# Fitting a minibinder to a Nostocales amine oxidase

The binder covers a set of β-strands and their neighbouring loops on an amine oxidase from Nostocales, possibly a single domain of it. This surface mixes aromatic and aliphatic side chains with polar and charged ones.

Target sequence: MDMLDGLYILDENQQPIAPTTLEQWSKWRKDDNNLQVDLSIFSWGKVSTIFLGKDYSNFPNQEPQLFETMVFGGEHNGQFRRYSTWEQAVQGHKEVCMLVKAIGEKES

Starting minibinder, 91 residues: SKEMKEKVKKLVEILREKVKKEFPKIDFDEVFSITLKDGRPYLIEAELFRNPNKDNETIEKIIGIIEGLAKELGLNYEKFYEPQAIIVRFI

A model of the two together, with the target as the first chain:
């Protein structure tokens, strides 16, 4: 059994790569700076996007799901999106922030 | 439903008081985000600490209290463990 299957770290260009050992992976992900993609704070809550370090895909043919935006509070509390690349995560974070700001200004 | 909303509202009121008494280091409003608005699933979202020096065991104990209260109030729910949160969704 490959203990490293589905585990990832980021290289210096934020590209997901396989770790060489479990020790490398474990040590690398303990640093929150390695995990943080973006964090946006609002009066009602926050939007947090991180690198997951593991593949959260549910199907064999799905692209690896390695990043996640999660919404805490507000009209979209509990909503999330997952992504395969750093660039997608950066853009996805912006899109979620635009969504929560636009709806937060409207009468419900 | 209206009955479910009132039960969840009561659950949250009881929970807030229990957390204040039993876990005074936890700022309930900083850790828990609650959806109790018509037209949306009712849920309680607990943020998990990413800092290894924070105690997520306390958060999981509080989730257990939510589950106990749900049973006492006759509420059905689903529990989800997500990378950044534990979510209790009432159904």
């Amino acid at each position: 059994m490959d203990m490293l299957d589905g585990l990832y770290i980021l290289d210096e260009n934020q590209q997901p790569i396989a770790p060489t050992t479990l020790e490398q992976w474990s040590k690398w992900r303990k640093d929150d700076n390695n995990l943080q993609v973006d964090l946006s704070i609002f009066s009602w809550g926050k939007v947090s996007t991180i690198f997951l370090g593991k593949d959260y895909s549910n199907f064999p043919n799905q692209e690896p799901q390695l990043f996640e935006t999660m919404v805490f509070g507000g009209e979209h509390n509990g909503q999330f999106r997952r992504y395969s690349t750093w660039e997608q995560a950066v853009q996805g974070h912006k899109e979620v922030c635009m969504l929560v700001k636009a709806i937060g200004e409207k009468e419900s | 439903s209206k009955e479910m909303k009132e039960k969840v509202k009561k659950l949250v009121e009881i929970l807030r008081e229990k957390v204040k008494k039993e876990f005074p280091k936890i700022d309930f409003d900083e850790v828990f985000s609650i959806t109790l608005k018509d037209g949306r699933p009712y849920l309680i979202e607990a943020e998990l600490f990413r800092n290894p020096n924070k105690d997520n065991e306390t958060i999981e104990k509080i989730i257990g209290i939510i589950e106990g209260l749900a049973k006492e109030l006759g509420l059905n729910y689903e529990k989800f463990y997500e990378p950044q949160a534990i979510i209790v969704r009432f159904i």

All structures and binding effects here are predictions, so experiments might show something different. Each variant makes three changes to the incumbent, the best binder so far, so no outcome can be assigned to one change alone.

## Threonine 35 to serine, isoleucine 44 to valine, glutamate 82 to methionine

Binder Thr35 hydrogen-bonds to target Asn77, while binder Ile44 has no steady partner. Binder Glu82 touches target Met70 and pairs with Arg82, but sits near the target's similarly charged Glu68.

Predicted affinity increases, and this variant becomes the incumbent. Ser35 keeps the hydrogen bond, Val44 stays out of contact, and Met82 lies against target Met70 and Phe80. Hydrophobic packing and reduced repulsion may outweigh the lost salt bridge.

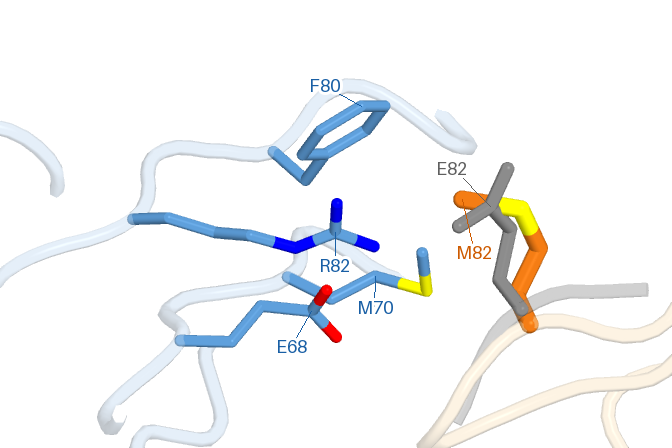
Glutamate 82 to methionine, with the old side chain gray, the new one orange, and target Glu68, Met70, Phe80 and Arg82 blue. Here and below, any dashes link polar atoms that lie close in one sampled model; the discussion ignores those that don't recur across predictions.

## Glutamate 30 to alanine, lysine 54 to phenylalanine, alanine 85 to isoleucine

In the binder's loops, Glu30 grazes target Lys46 and Lys54 pairs with target Asp32. Ala85, on its fourth strand, rests against target Phe72.

The combination is predicted to be strongly deleterious, and no reliable pose emerges. Losing the salt bridge or crowding Phe72 could be responsible.

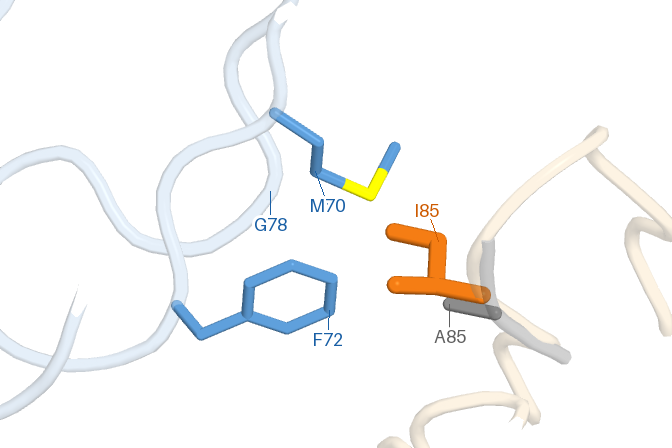
Alanine 85 to isoleucine, overlaid on the incumbent's pose near target Met70, Phe72 and Gly78.

## Serine 35 to aspartate, arginine 50 to glycine, glutamine 84 to arginine

Binder Ser35 bonds to target Asn77, and binder Arg50 contacts target Gln36 and Leu39. From a binder loop, Gln84 hydrogen-bonds to both backbone and side chain of target Ser48 and Glu68, while touching Ile50 and Met70.

Predicted affinity decreases sharply, leaving the binder's placement uncertain. Arginine probably cannot reproduce the bonds of glutamine's amide, which acts as both donor and acceptor.

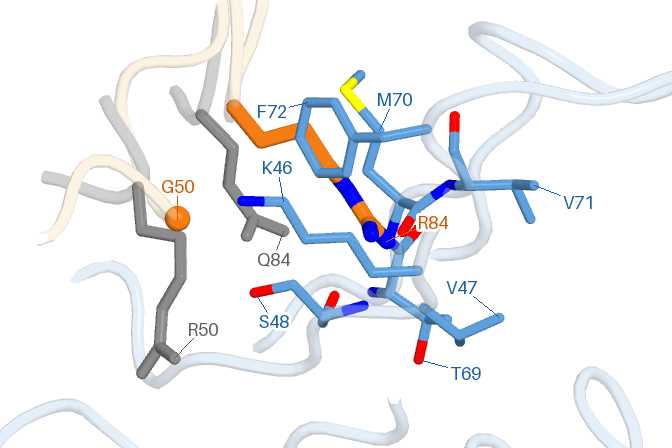
Glutamine 84 to arginine and arginine 50 to glycine, overlaid near target Ser48, Met70 and Phe72.

## Glutamate 47 to aspartate, asparagine 53 to aspartate, methionine 82 to valine

Binder Glu47 pairs with target Lys46 and touches Phe72. The binder's Asn53 has no steady contact, and its Met82 covers target Met70 and Phe80.

These changes are predicted to weaken binding greatly. There is no dependable pose to inspect, but valine may be too short to span methionine's patch.

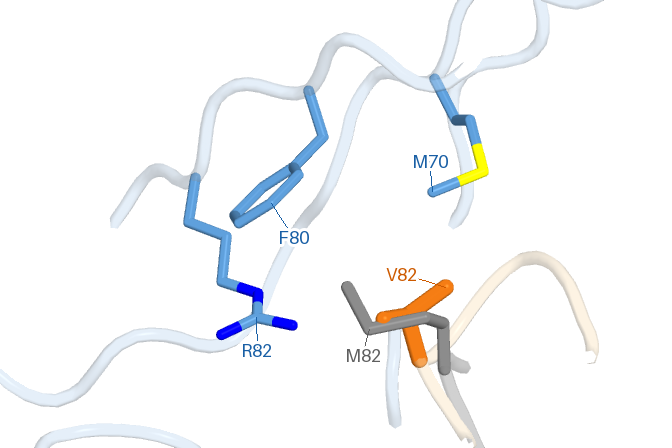
Methionine 82 to valine, overlaid beside target Met70, Phe80 and Arg82.

## Serine 35 to threonine, lysine 37 to arginine, lysine 54 to arginine

On the binder's first strand, Ser35 bonds to target Asn77 and Lys37 brushes target Glu75. Binder Lys54 pairs with target Asp32.

A large decrease in predicted affinity follows, without a trustworthy pose. All three changes are conservative, and the contacts do not explain the result.

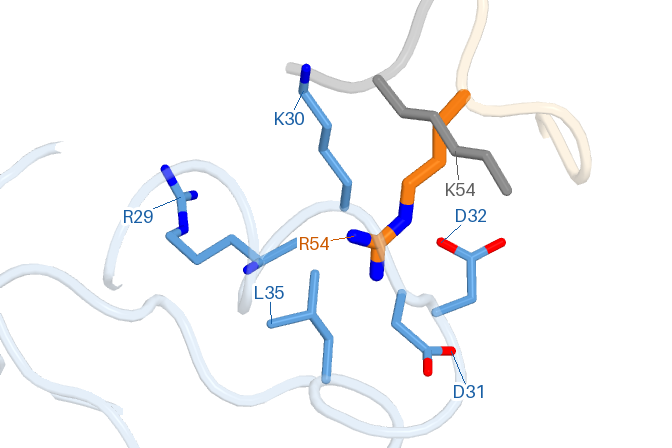
Lysine 54 to arginine, overlaid near target Lys30, Asp32 and Leu35.

## Serine 33 to histidine, arginine 50 to valine, glutamine 84 to aspartate

The backbone of binder Ser33 bonds to target Asn77. Binder Arg50 reaches target Gln36 and Leu39, and binder Gln84 bridges target Ser48 and Glu68.

Binding is predicted to weaken severely, and the complex cannot be modelled with confidence. Aspartate is shorter than glutamine, lacks its donor group and may repel Glu68.

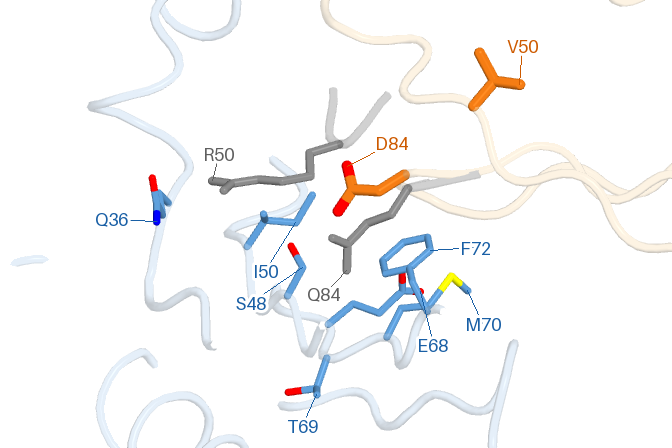
Glutamine 84 to aspartate and arginine 50 to valine, overlaid near target Gln36, Ser48 and Glu68.

## Glutamate 45 to asparagine, glutamate 47 to threonine, asparagine 51 to tyrosine

Binder Glu45 bonds to the backbone of target Gly78, and binder Glu47 engages target Lys46 and Phe72. Asn51, in a binder loop, has no steady partner.

This set is predicted to be beneficial and is carried forward. The pose shifts: Tyr51 bonds to the backbones of target Asp32 and Gln36 and lies against Leu35 and Ile50. Thr47 keeps the Phe72 contact, Asn45 grazes target Asn77, and the backbone of binder Glu30 bonds to target Lys46. Tyrosine's reach and ring plausibly help offset the lost salt bridge.

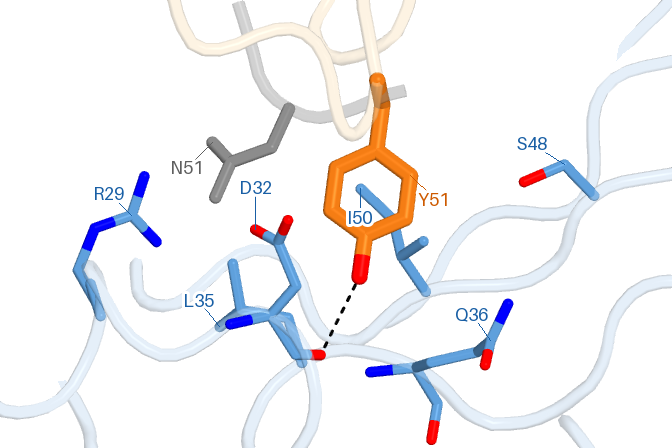
Asparagine 51 to tyrosine among target Asp32, Leu35, Gln36 and Ile50.

## Serine 33 to glutamate, phenylalanine 49 to serine, glutamine 84 to glycine

Binder Ser33 contacts target Phe72 and Asn77, and binder Phe49 leans on target Lys46 and Phe72. Binder Gln84 still links target Ser48 and Glu68.

Modelled affinity decreases steeply, with no clear docking position. Glycine removes the entire Gln84 side chain, a likely contributor.

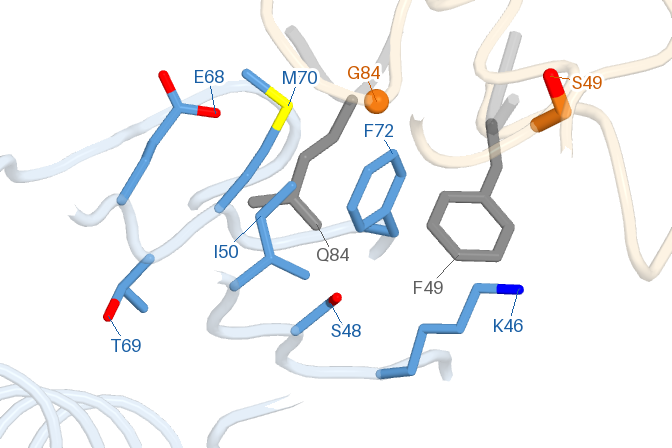
Glutamine 84 to glycine and phenylalanine 49 to serine, overlaid near target Lys46, Ser48, Glu68 and Phe72.

## Lysine 37 to arginine, asparagine 45 to leucine, phenylalanine 49 to glycine

Binder Lys37 and Asn45 only skim target Glu75 and Asn77, respectively. Binder Phe49 rests on target Lys46 and Phe72.

The variant is predicted to strengthen binding greatly and takes over as incumbent. Arg37 lies along target His76 and Gln79 and bonds to the Asn77 backbone, while Leu45 and Gly49 make little or no contact. Binder Ser35 gains a bond to the target's Gly74 backbone, and the backbone of binder Tyr42 gains one to Asn77.

A closer fit around this target loop may explain the gain. Arg37 also appeared in an earlier losing variant, so any benefit seems to depend on context.

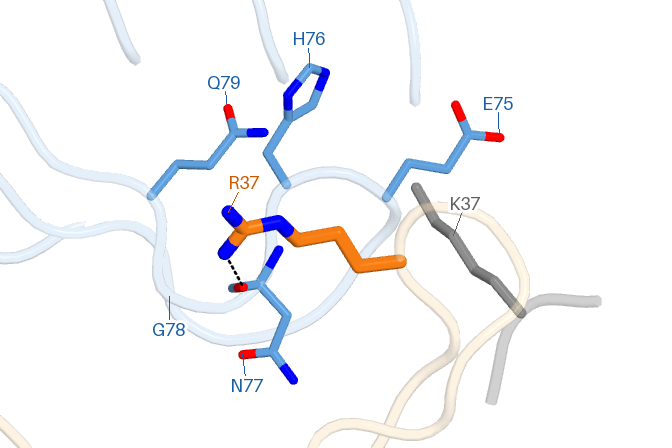
Lysine 37 to arginine near target His76, Asn77 and Gln79, with the old binder laid onto the new pose.

## Arginine 37 to phenylalanine, alanine 46 to methionine, proline 83 to aspartate

Binder Arg37 holds the target's Asn77 loop, and binder Ala46 faces target Phe72. Binder Pro83 nestles against target Leu52, Tyr56 and Glu68.

The predicted effect is strongly deleterious, and the pose is unreliable. Aspartate may repel Glu68, while phenylalanine cannot supply arginine's hydrogen bond.

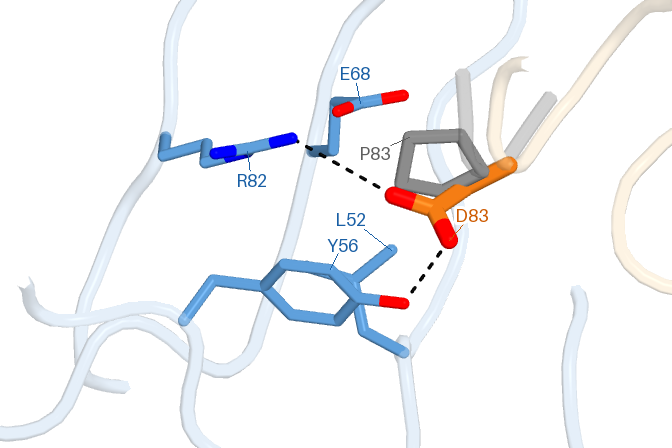
Proline 83 to aspartate beside target Leu52, Tyr56, Glu68 and Arg82.

## Tyrosine 42 to leucine, arginine 50 to glutamate, glutamine 84 to phenylalanine

Binder Tyr42 bonds through its backbone to target Asn77. Binder Arg50 now touches target Asp32, and binder Gln84 ties target Ser48 to Glu68.

Computed affinity decreases greatly, and no convincing complex forms. Phenylalanine lacks the amide's bonding groups, and glutamate may repel Asp32.

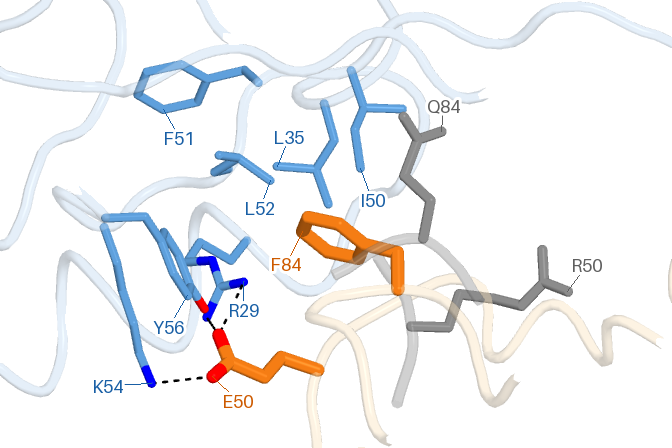
Glutamine 84 to phenylalanine and arginine 50 to glutamate, with target Arg29, Leu35, Ile50 and Leu52.

## Isoleucine 34 to leucine, alanine 46 to serine, glutamine 84 to phenylalanine

Binder Ile34 brushes target Asn77, binder Ala46 meets target Phe72, and binder Gln84 bonds to target Ser48 and Glu68.

This variant is predicted to weaken binding substantially. Leu34 and Ser46 keep the old contacts, but Phe84 settles against target Leu35, Ile50 and Leu52 without hydrogen bonds. Hydrophobic contact apparently cannot replace the polar network.

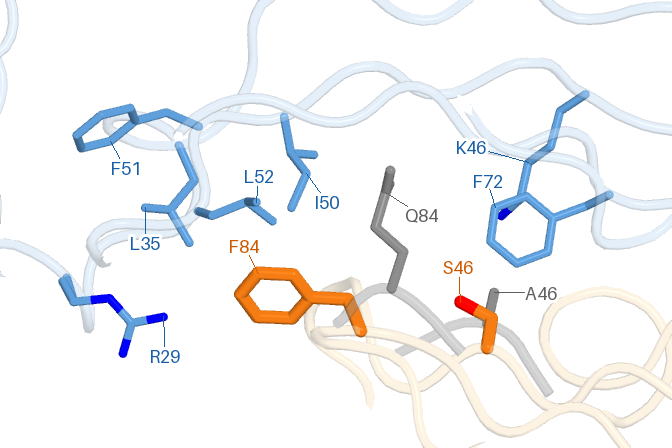
Glutamine 84 to phenylalanine and alanine 46 to serine, with target Leu35, Ile50, Leu52 and Phe72.

## Arginine 37 to glutamine, valine 44 to histidine, alanine 46 to tyrosine

Binder Arg37 contacts target His76, Asn77 and Gln79. On the binder's second strand, Val44 and Ala46 both touch target Phe72, with Val44 also reaching Asn77.

Predicted affinity decreases markedly. His44 and Tyr46 add hydrogen bonds to target Asn77 and Ser48, respectively, but Gln37 loses arginine's packing. Binder Ser33 loses its contacts too, and Ser35 its bond to target Gly74. The larger rings may push the first strand out of place.

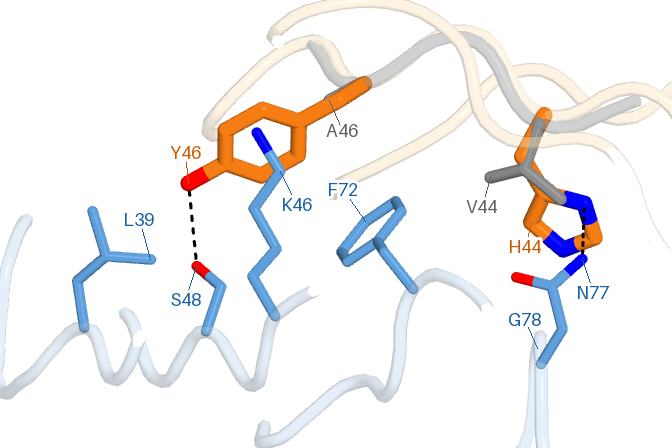
Alanine 46 to tyrosine and valine 44 to histidine, with target Ser48, Phe72 and Asn77.

## Serine 33 to glycine, tyrosine 42 to phenylalanine, methionine 82 to glutamate

Binder Ser33 and Tyr42 make backbone bonds to target Asn77, and Ser33 also touches target Phe72. Binder Met82 spans target Met70 and Phe80.

Together the changes are predicted to be highly deleterious. Gly33 loses the Phe72 contact, Phe42 touches Asn77 without bonding, and Glu82 trades its packing for a salt bridge to target Arg82. That ion pair seems poor compensation.

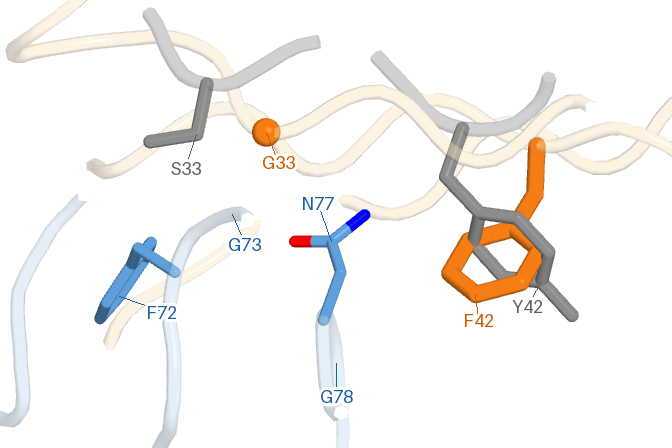
Serine 33 to glycine and tyrosine 42 to phenylalanine, near target Phe72 and Asn77.

## Serine 35 to threonine, glycine 49 to glutamate, methionine 82 to serine

Binder Ser35 bonds to target Gly74 and Asn77, and binder Gly49 skims target Arg29, Leu35 and Ile50. Binder Met82 covers target Met70 and Phe80.

The prediction is a large decrease in affinity. Thr35 keeps both bonds, Glu49 grazes target Asp32, and Ser82 bonds to target Glu68. Losing methionine's hydrophobic packing is a plausible cause.

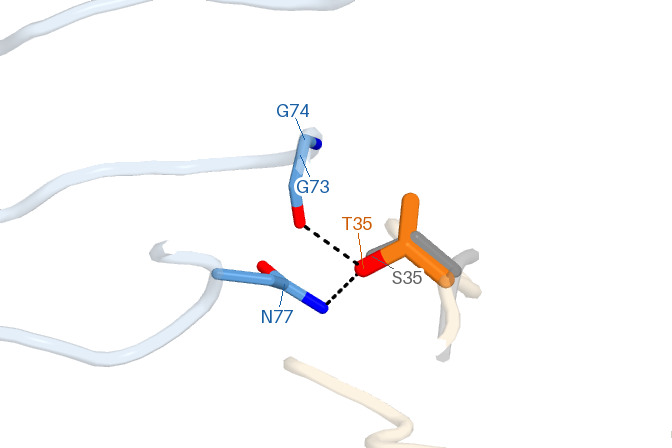
Serine 35 to threonine beside target Gly73, Gly74 and Asn77.

## Alanine 46 to lysine, leucine 48 to alanine, alanine 85 to leucine

All three original binder residues sit against target Phe72.

Binding is predicted to weaken drastically, with no reliable placement. Enlarging both alanines while shortening the leucine probably spoils the fit around the ring.

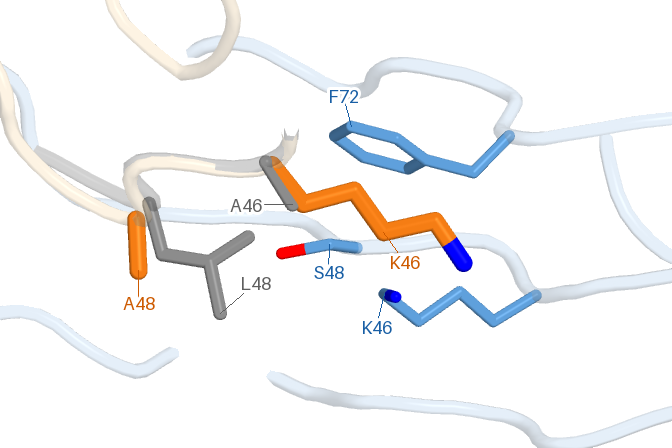
Leucine 48 to alanine and alanine 46 to lysine, overlaid near target Lys46, Ser48 and Phe72.

## What this target wants from a binder

The best design is the ninth variant, with far higher predicted affinity than the start and a confidently modelled interface. It carries Ser35, Arg37, Val44, Leu45, Thr47, Gly49, Tyr51 and Met82.

Final sequence: SKEMKEKVKKLVEILREKVKKEFPKIDFDEVFSISLRDGRPYLVLATLGRYPNKDNETIEKIIGIIEGLAKELGLNYEKFYMPQAIIVRFI

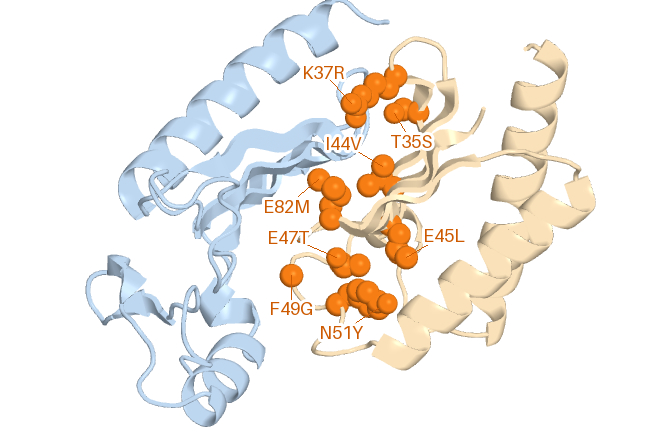
The final complex, with the target pale blue, the binder pale orange and side chains that differ from the start as orange spheres.

The predictions favor glutamine at binder position 84, bonding to target Ser48 and Glu68; every variant replacing it fares far worse. Beside it they favor nonpolar side chains: Pro83 against target Leu52 and Tyr56, and the long, flexible Met82 across target Met70 and Phe80.

Around target Phe72, they favor a close fit from binder Ser33, Val44, Ala46, Leu48 and Ala85. The target's Asn77 loop suits hydrogen-bonding partners, supplied by binder Ser35, Arg37 and the backbones of Ser33 and Tyr42. Binder Lys54 adds a positive charge opposite target Asp32.

With the caution that changes always come in threes, the predictions argue against bulky residues at binder positions 46 and 85, acidic ones at 82 to 84, and short ones at 82.